The target is a peptidase from Gammaproteobacteria, possibly a single domain of it.

Target sequence: MKTRLLSLMLPMVVCSIAYANNPELDFTEVTIANDVIYYKGVLSPEGNDLAFELYENAKEKPTTLAITSDGGDIMLGIELGEWVYNNKMSVEVNDYCLSSCANYVFPSGKIKYISNRAIIGFHGGATSEMFDMSEIDDMLFSLPKKEREEEKRRLLSDMQRYLKTAKAKEKEYFQKIKVNQTITTLGQDEKYSIYDTNRYSGWTYVPDDYTKLGVHNVIVKSPPWKLVQTDNKGFGKVFIVKVE

Starting minibinder sequence: MPFDFFLFFLLRYLGVEADFLGSKAARGRVRVTRKKPSPGSDPRIRDRFFEEARGRILSSEELKELFARVVRE

Backbone model:
């Protein structure tokens, strides 16, 4: 039994059935060393709260958030990015920063450090189409038509409530940090439809183009930056979008 | 990209809290942990989904299949 993690999560008995399914938990890890907070994993409420706590409790305030993340909830990305921005911290990406990490955390840094093989990966924001209607229809196929339409309506209604708030917060956020909101959507333009979505999970920008979107002070560590895409990272390929 | 927003919205509609696991080895897996209020979903579907999913680590595909199965009744 993994006593350290178990004792932090559940001091009581239990949990015998859950543990049969859980040989190793891959929770978001947030640590501090020197003047850097390290955030590794999916964006989570607990990860954000721990980052904030480590910052507040530090004897000397950390200057940098080093992040490796698949992204997460838009609201958590904006929360973490706003915290970085408000505290005038730098952001460092040494491996990957995808989705809501790319949209909201990477642009928030006072200085943005990128290792020369790191991938900042975008695949849409709050204004993108989030929903594949065929997937819903497939899942509800067995219901009678009336019940199918009602369940679909309920699910879409909840999604629309979330997206209404997310769109407003995203717009306000990019206005605050003075970044062009289209950073989240440029790769969805029809001219990139040649990139097969079965092969490409999203897009990135070359480091020199970020400033054209209002993302200033991007510094490549050990230049030059190159897009090197092996499957050992486990998230597919990205294509390059040129900013005109 | 690895974060599955369709699954995120489905779990939100079903009123379940979940830990999204994001390490390379666990990418795309979710652990359903708690139930929370969701007045928009059918309580029979929501409650049965939660009881079958709780405490398990399941892939996005397995959770979508579970939902479809619970819907079929």
């Amino acid at each position: 039994m993994k006593t350290r993690l178990l004792s932090l999560m559940l001091p009581m008995v239990v949990c015998s059935i859950a543990y049969a399914n859980n040989p190793e938990l891959d929770f978001t890890e947030v640590t501090i060393a020197n003047d850097v907070i390290y955030y590794k994993g999916v964006l989570s409420p607990e990860g954000n709260d721990l980052a904030f706590e480590l910052y507040e409790n530090a004897k000397e305030k950390p200057t940098t958030l080093a992040i490796t993340s698949d992204g997460g909830d838009i609201m958590l990305g904006i929360e973490l990015g706003e915290w970085v921005y408000n505290n005038k911290m730098s952001v460092e990406v040494n491996d990957y920063c995808l989705s809501s990490c790319a949209n909201y955390v990477f642009p928030s840094g006072k200085i943005k450090y990128i290792s020369n093989r790191a991938i900042i990966g975008f695949h849409g924001g709050a204004t993108s189409e989030m929903f594949d209607m065929s997937e819903i229809d497939d899942m509800l196929f067995s219901l009678p038509k009336k019940e199918r339409e009602e369940e679909k309506r309920r699910l879409l209604s909840d999604m629309q409530r979330y997206l209404k708030t997310a769109k407003a917060k995203e717009k306000e956020y990019f206005q605050k940090i003075k970044v062009n909101q289209t950073i989240t959507t440029l790769g969805q333009d029809e001219k990139y439809s040649i990139y097969d979505t079965n092969r490409y999970s999203g897009w990135t920008y070359v480091p020199d183009d970020y400033t054209k979107l209002g993302v200033h002070n991007v510094i490549v560590k050990s230049p030059p930056w190159k897009l090197v895409q092996t499957d050992n990272k486990g998230f597919g390929k990205v294509f390059i979008v040129k900013v005109e | 990209m690895p974060f599955d927003f369709f699954l995120f919205f489905l779990l939100r509609y079903l009123g379940v809290e979940a830990d999204f696991l994001g390490s390379k080895a666990a990418r795309g897996r979710v652990r359903v942990t708690r139930k929370k209020p969701s007045p928009g979903s059918d309580p029979r579907i929501r409650d049965r989904f939660f009881e079958e999913a709780r405490g398990r680590i399941l892939s996005s595909e397995e959770l979508k299949e579970l939902f479809a199965r619970v819907v079929r009744e």

All structures and outcomes here were predicted by computer, and none was tested in the lab.

Round 1 made the change R12->V in the binder's first helix, and the design ranked far worse than the start. The arginine had formed a salt bridge with target D158 and rested against target Y162. Valine is short and uncharged, so losing that bridge was a plausible cause, but the variant could not be placed reliably enough to read its contacts.

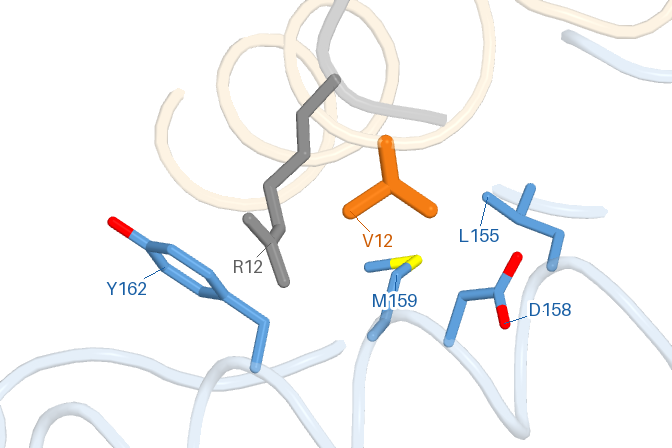
R12->V near target L155, D158, M159 and Y162, with the old side chain in gray, the new one in orange and target residues in blue. Here and below, any dashes link polar atoms that lie close in one sampled model; a bond that most other predictions lack is treated as absent in the text.

Round 2 tried F6->L in the same helix, which was predicted to improve binding. The phenylalanine had sat against target F131, E135, I136 and M139, and leucine kept all but I136. This mostly greasy patch may have accommodated a smaller, more flexible side chain more easily. An unfavorable approach between binder D42 and target E151 also disappeared. The L6 design became the running best.

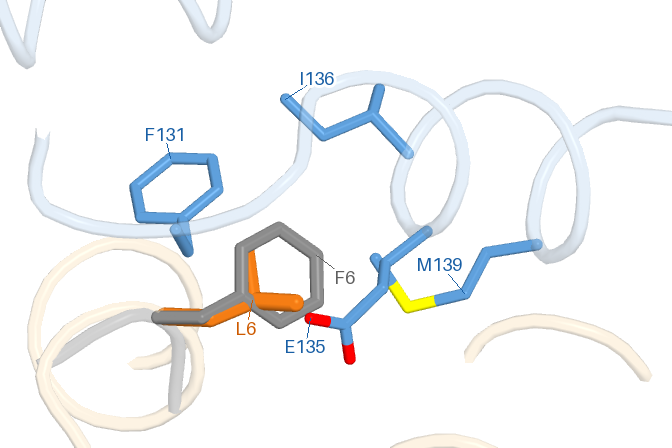
F6->L beside target F131, E135, I136 and M139.

Round 3 combined F8->Y in the first helix with R72->E in the third, and the result was expected to be a much weaker binder. Y8 only grazed target D73 and Y162, where phenylalanine had packed, and E72 gave up the contact with target S142. Binder F9 and R12 lost some packing too, suggesting a loosened first helix. The blame could not be divided, and neither change was kept.

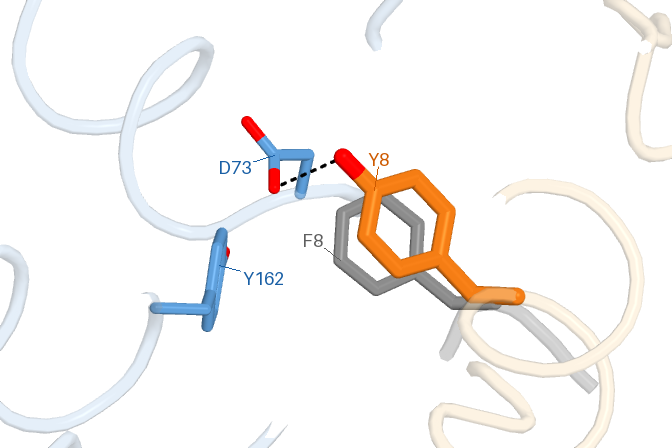
F8->Y with target D73 and Y162.

In round 4, the loop changes P2->Q and S23->H were together predicted to be harmless, but no real help. Q2 traded proline's contacts with target D70 and L98 for a hydrogen bond to target H123. The new histidine stayed against target D26 and also reached target K40. Gains and losses may have canceled, and the running best stayed as it was.

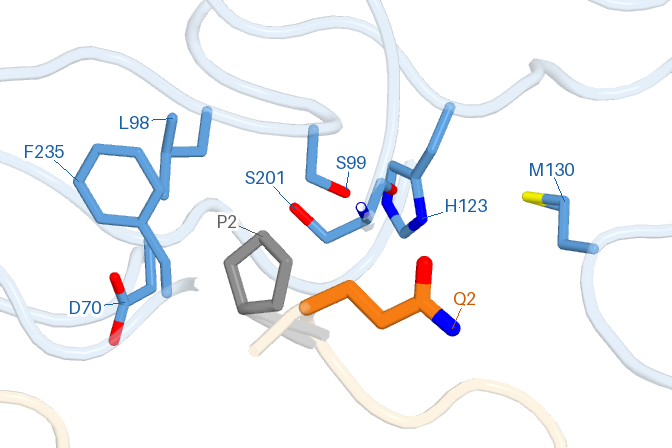
P2->Q among target residues including D70, L98 and H123.

Round 5 reversed a loop charge with K24->E and ranked about the same as the running best. Lysine had hydrogen-bonded to the backbone of target N232 and lain along N232 to G234, whereas glutamate merely brushed target K40. New backbone hydrogen bonds from binder M1 and F3 to target D70 may have compensated. The change was not carried forward.

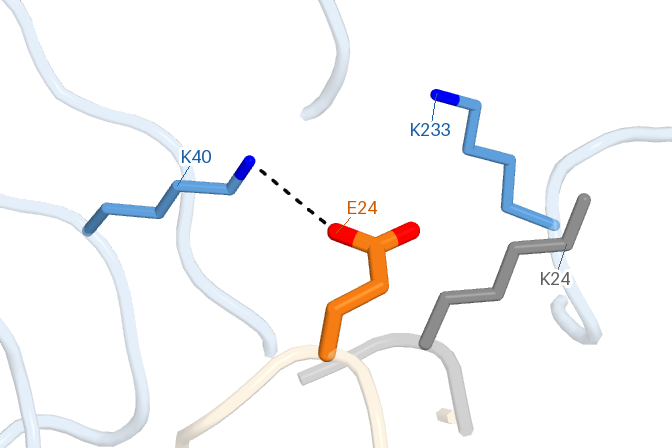
K24->E with target K40 and K233, the old binder overlaid on the new pose.

Round 6 introduced F9->W in the first helix and was predicted to impair binding. Phenylalanine had nestled among target M130, F131, M159, Y162 and L163, and of these tryptophan held only F131 and M159. The larger ring system probably fitted this hydrophobic pocket less well, so F9 stayed.

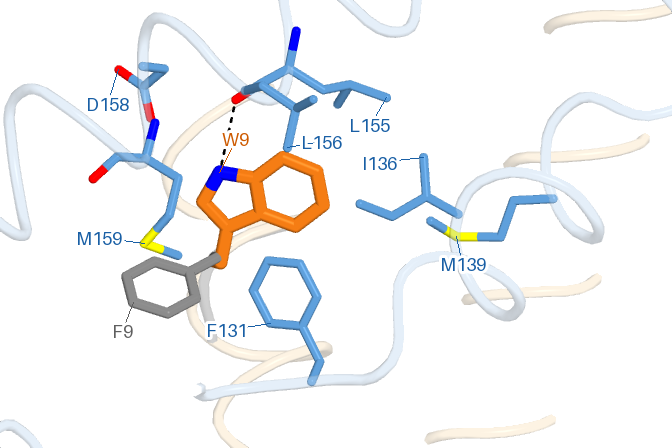
F9->W amid target residues including F131, L155 and M159.

Round 7 added a methyl group to a binder loop with G22->A, and the design ranked better. Glycine had only skimmed target D26, V42, D70 and Y96, while alanine made a backbone-to-backbone hydrogen bond with D26. Alanine restricts backbone motion, so it may have steadied the loop in a shape suited to that bond. Other contacts shifted as well: binder Y13 reached target D158, and binder K64 lost its salt bridge to target E135. A22 joined L6 in the running best.

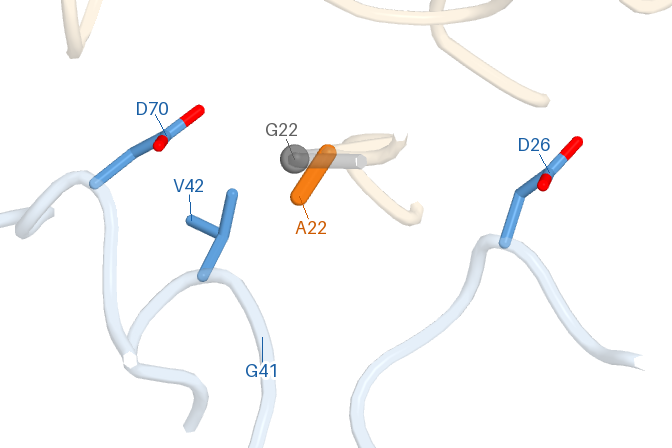
G22->A near target D26, G41, V42 and D70.

Round 8 placed E17->K in the first strand, a change predicted to be harmful. Glutamate had no lasting contact with the target, and lysine gained a salt bridge to target E46, so the local contacts did not explain the result. Losses elsewhere, including binder Y13's contact with target D158, may have mattered more. The change was dropped.

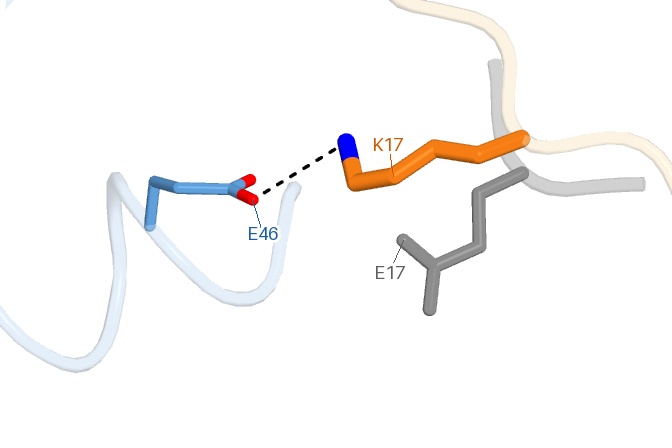
E17->K and target E46.

Round 9 paired M1->Y at the binder's N-terminus with V71->W in the third helix, and it ranked worse. Y1 lay against target S201 just as methionine had. Valine had touched target L143 and E151, while tryptophan left L143 for the charged target residues R148, E151 and K152. Binder D42 also drew near the like-charged target E151 again. Either shift could have hurt, but the changes were not tested separately, and both were discarded.

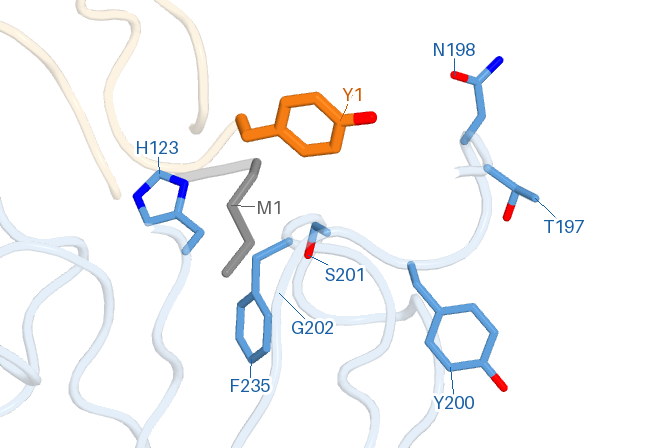
M1->Y with target residues including H123, S201 and F235.

Round 10 tested L21->V in the first strand and was predicted to leave binding about unchanged. Valine preserved leucine's contact with target F27 and added target L25, while binder K24 and R27 each shed some packing. Either aliphatic side chain seemed to suit this hydrophobic spot. The running best retained L21.

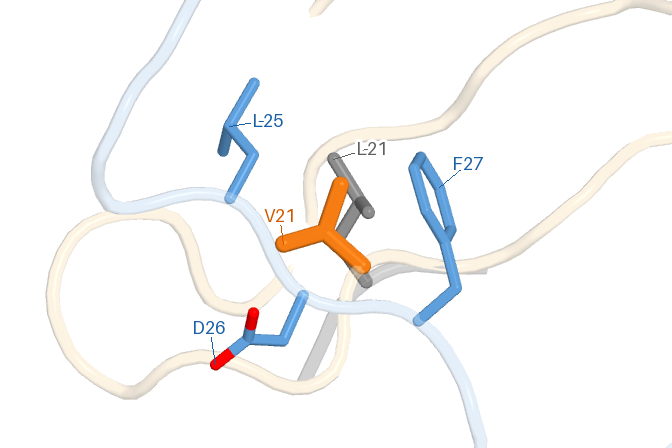
L21->V alongside target L25, D26 and F27.

Round 11 made the loop change K24->P, giving what was expected to be a weaker binder. In the running best, lysine hydrogen-bonded to the backbone of target D231 and lay along N232 to G234, but proline found no stable partner. Glutamate had surrendered similar contacts at no clear cost in round 5, before A22 was added. That suggested the trouble was proline's rigid backbone or missing amide hydrogen. K24 was kept.

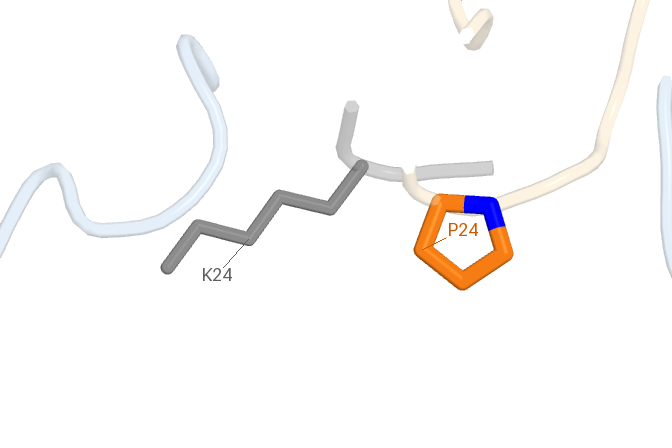
K24->P with the old binder overlaid on the new pose and no target residue near enough to draw.

Round 12 brought together R12->M in the first helix and R31->W in the second strand, and the pair was predicted to impair binding severely. Methionine still leaned on target Y162 but could not form the salt bridge to target D158. W31 kept arginine's contact with target F27 and added L25. The missing bridge was the likelier culprit given round 1, though the tryptophan could not be cleared. Neither change was adopted.

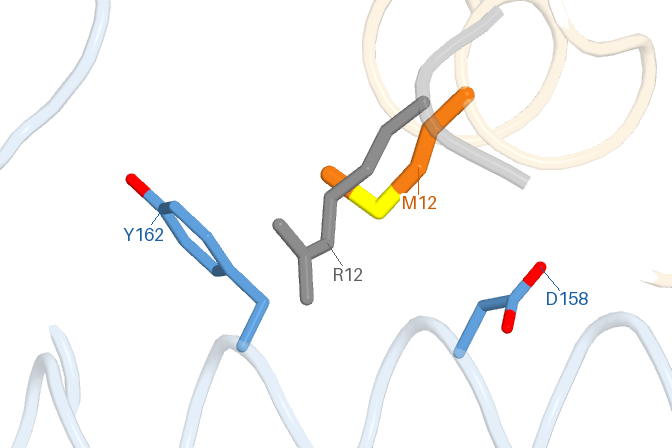
R12->M next to target D158 and Y162.

In round 13, R72->L near the end of the third helix ranked far worse. Arginine had hydrogen-bonded to target S142 and touched L143, whereas leucine met target R148 instead. At the other end of the chain, binder P2, F3 and F5 all lost contacts. As in round 3, replacing R72 broke the link to S142, which may have helped hold the whole binder in position. The arginine stayed.

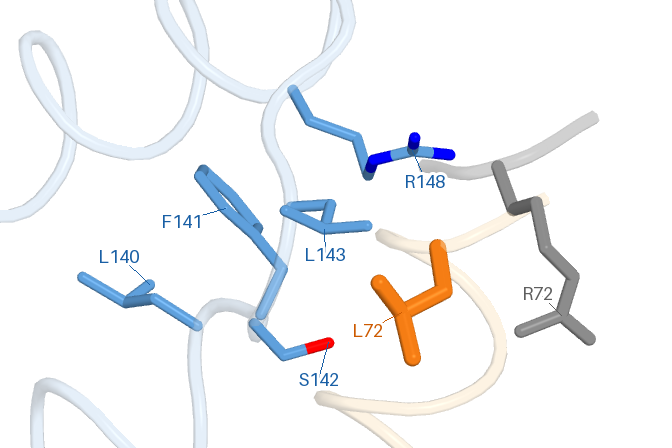
R72->L with target L140 through L143 and R148.

Round 14 applied R12->V to the first helix again, now alongside L6 and A22, and it was predicted to be very harmful. Valine scarcely reached target D158, and both the salt bridge and the packing against target Y162 were gone. Every replacement at this position had removed the positive charge and ranked far worse, which pointed to the bridge as an anchor. The running best kept R12.

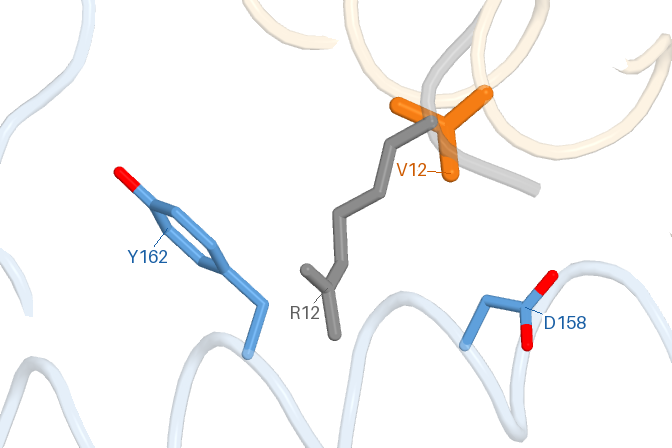
R12->V beside target D158 and Y162.

Round 15 combined F5->Y in the first helix with L21->V in the first strand, and the design was expected to be a stronger binder. Tyrosine kept phenylalanine's packing against target H123 and M130, added I74, and formed hydrogen bonds to target S100 and the backbone of G72. V21 simply maintained the contact with target F27. Because L21->V alone had been neutral on the same background, the gain probably came from tyrosine, whose hydroxyl offers polar groups a partner without sacrificing the ring. Both changes were kept.

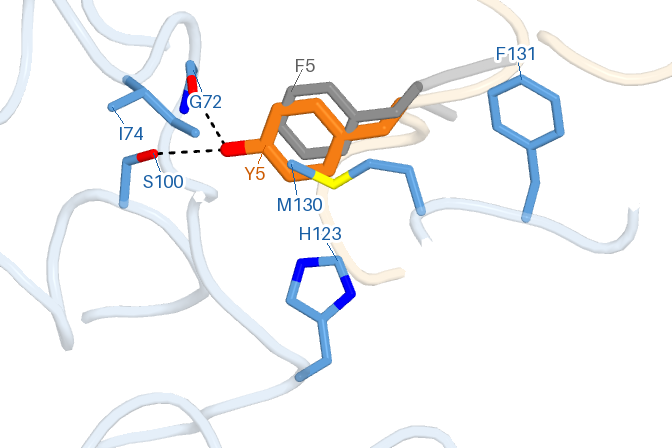
F5->Y among target G72, I74, S100, H123, M130 and F131.

The best design overall came from round 15. It carried F5->Y, F6->L, L21->V and G22->A, ranked far better than the start, and had a confidently predicted interface.

Final sequence: MPFDYLLFFLLRYLGVEADFVASKAARGRVRVTRKKPSPGSDPRIRDRFFEEARGRILSSEELKELFARVVRE

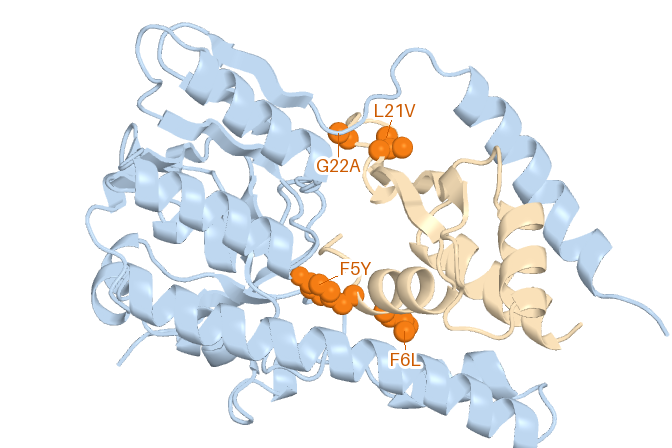
The final complex, with the target in pale blue, the binder in pale orange and side chains that differ from the start as orange spheres.

For this target, the predictions favored a first helix with well-fitted hydrophobic side chains and a few precise polar ones. That meant tyrosine at binder position 5 to reach target G72 and S100, leucine at 6 against target F131 and M139, phenylalanine at 9 in the pocket around target M159, and arginine at 12 opposite target D158. Binder F8 and Y13 completed this face, though neither was changed on its own.

Beyond that helix, the predictions favored valine or leucine at binder position 21 against target F27, and alanine at 22, where the backbone paired with target D26. Binder R27, never varied, formed a salt bridge to target D70. In the third helix, the hydrophobic F67 and V71 covered target M139, L140 and L143, and arginine was preferred at 72 beside target S142.

The predictions argued most strongly against replacing binder R12 or R72. They also disfavored tryptophan at 9, proline at 24 and lysine at 17, so neither extra bulk nor a new salt bridge was enough in itself to improve predicted binding.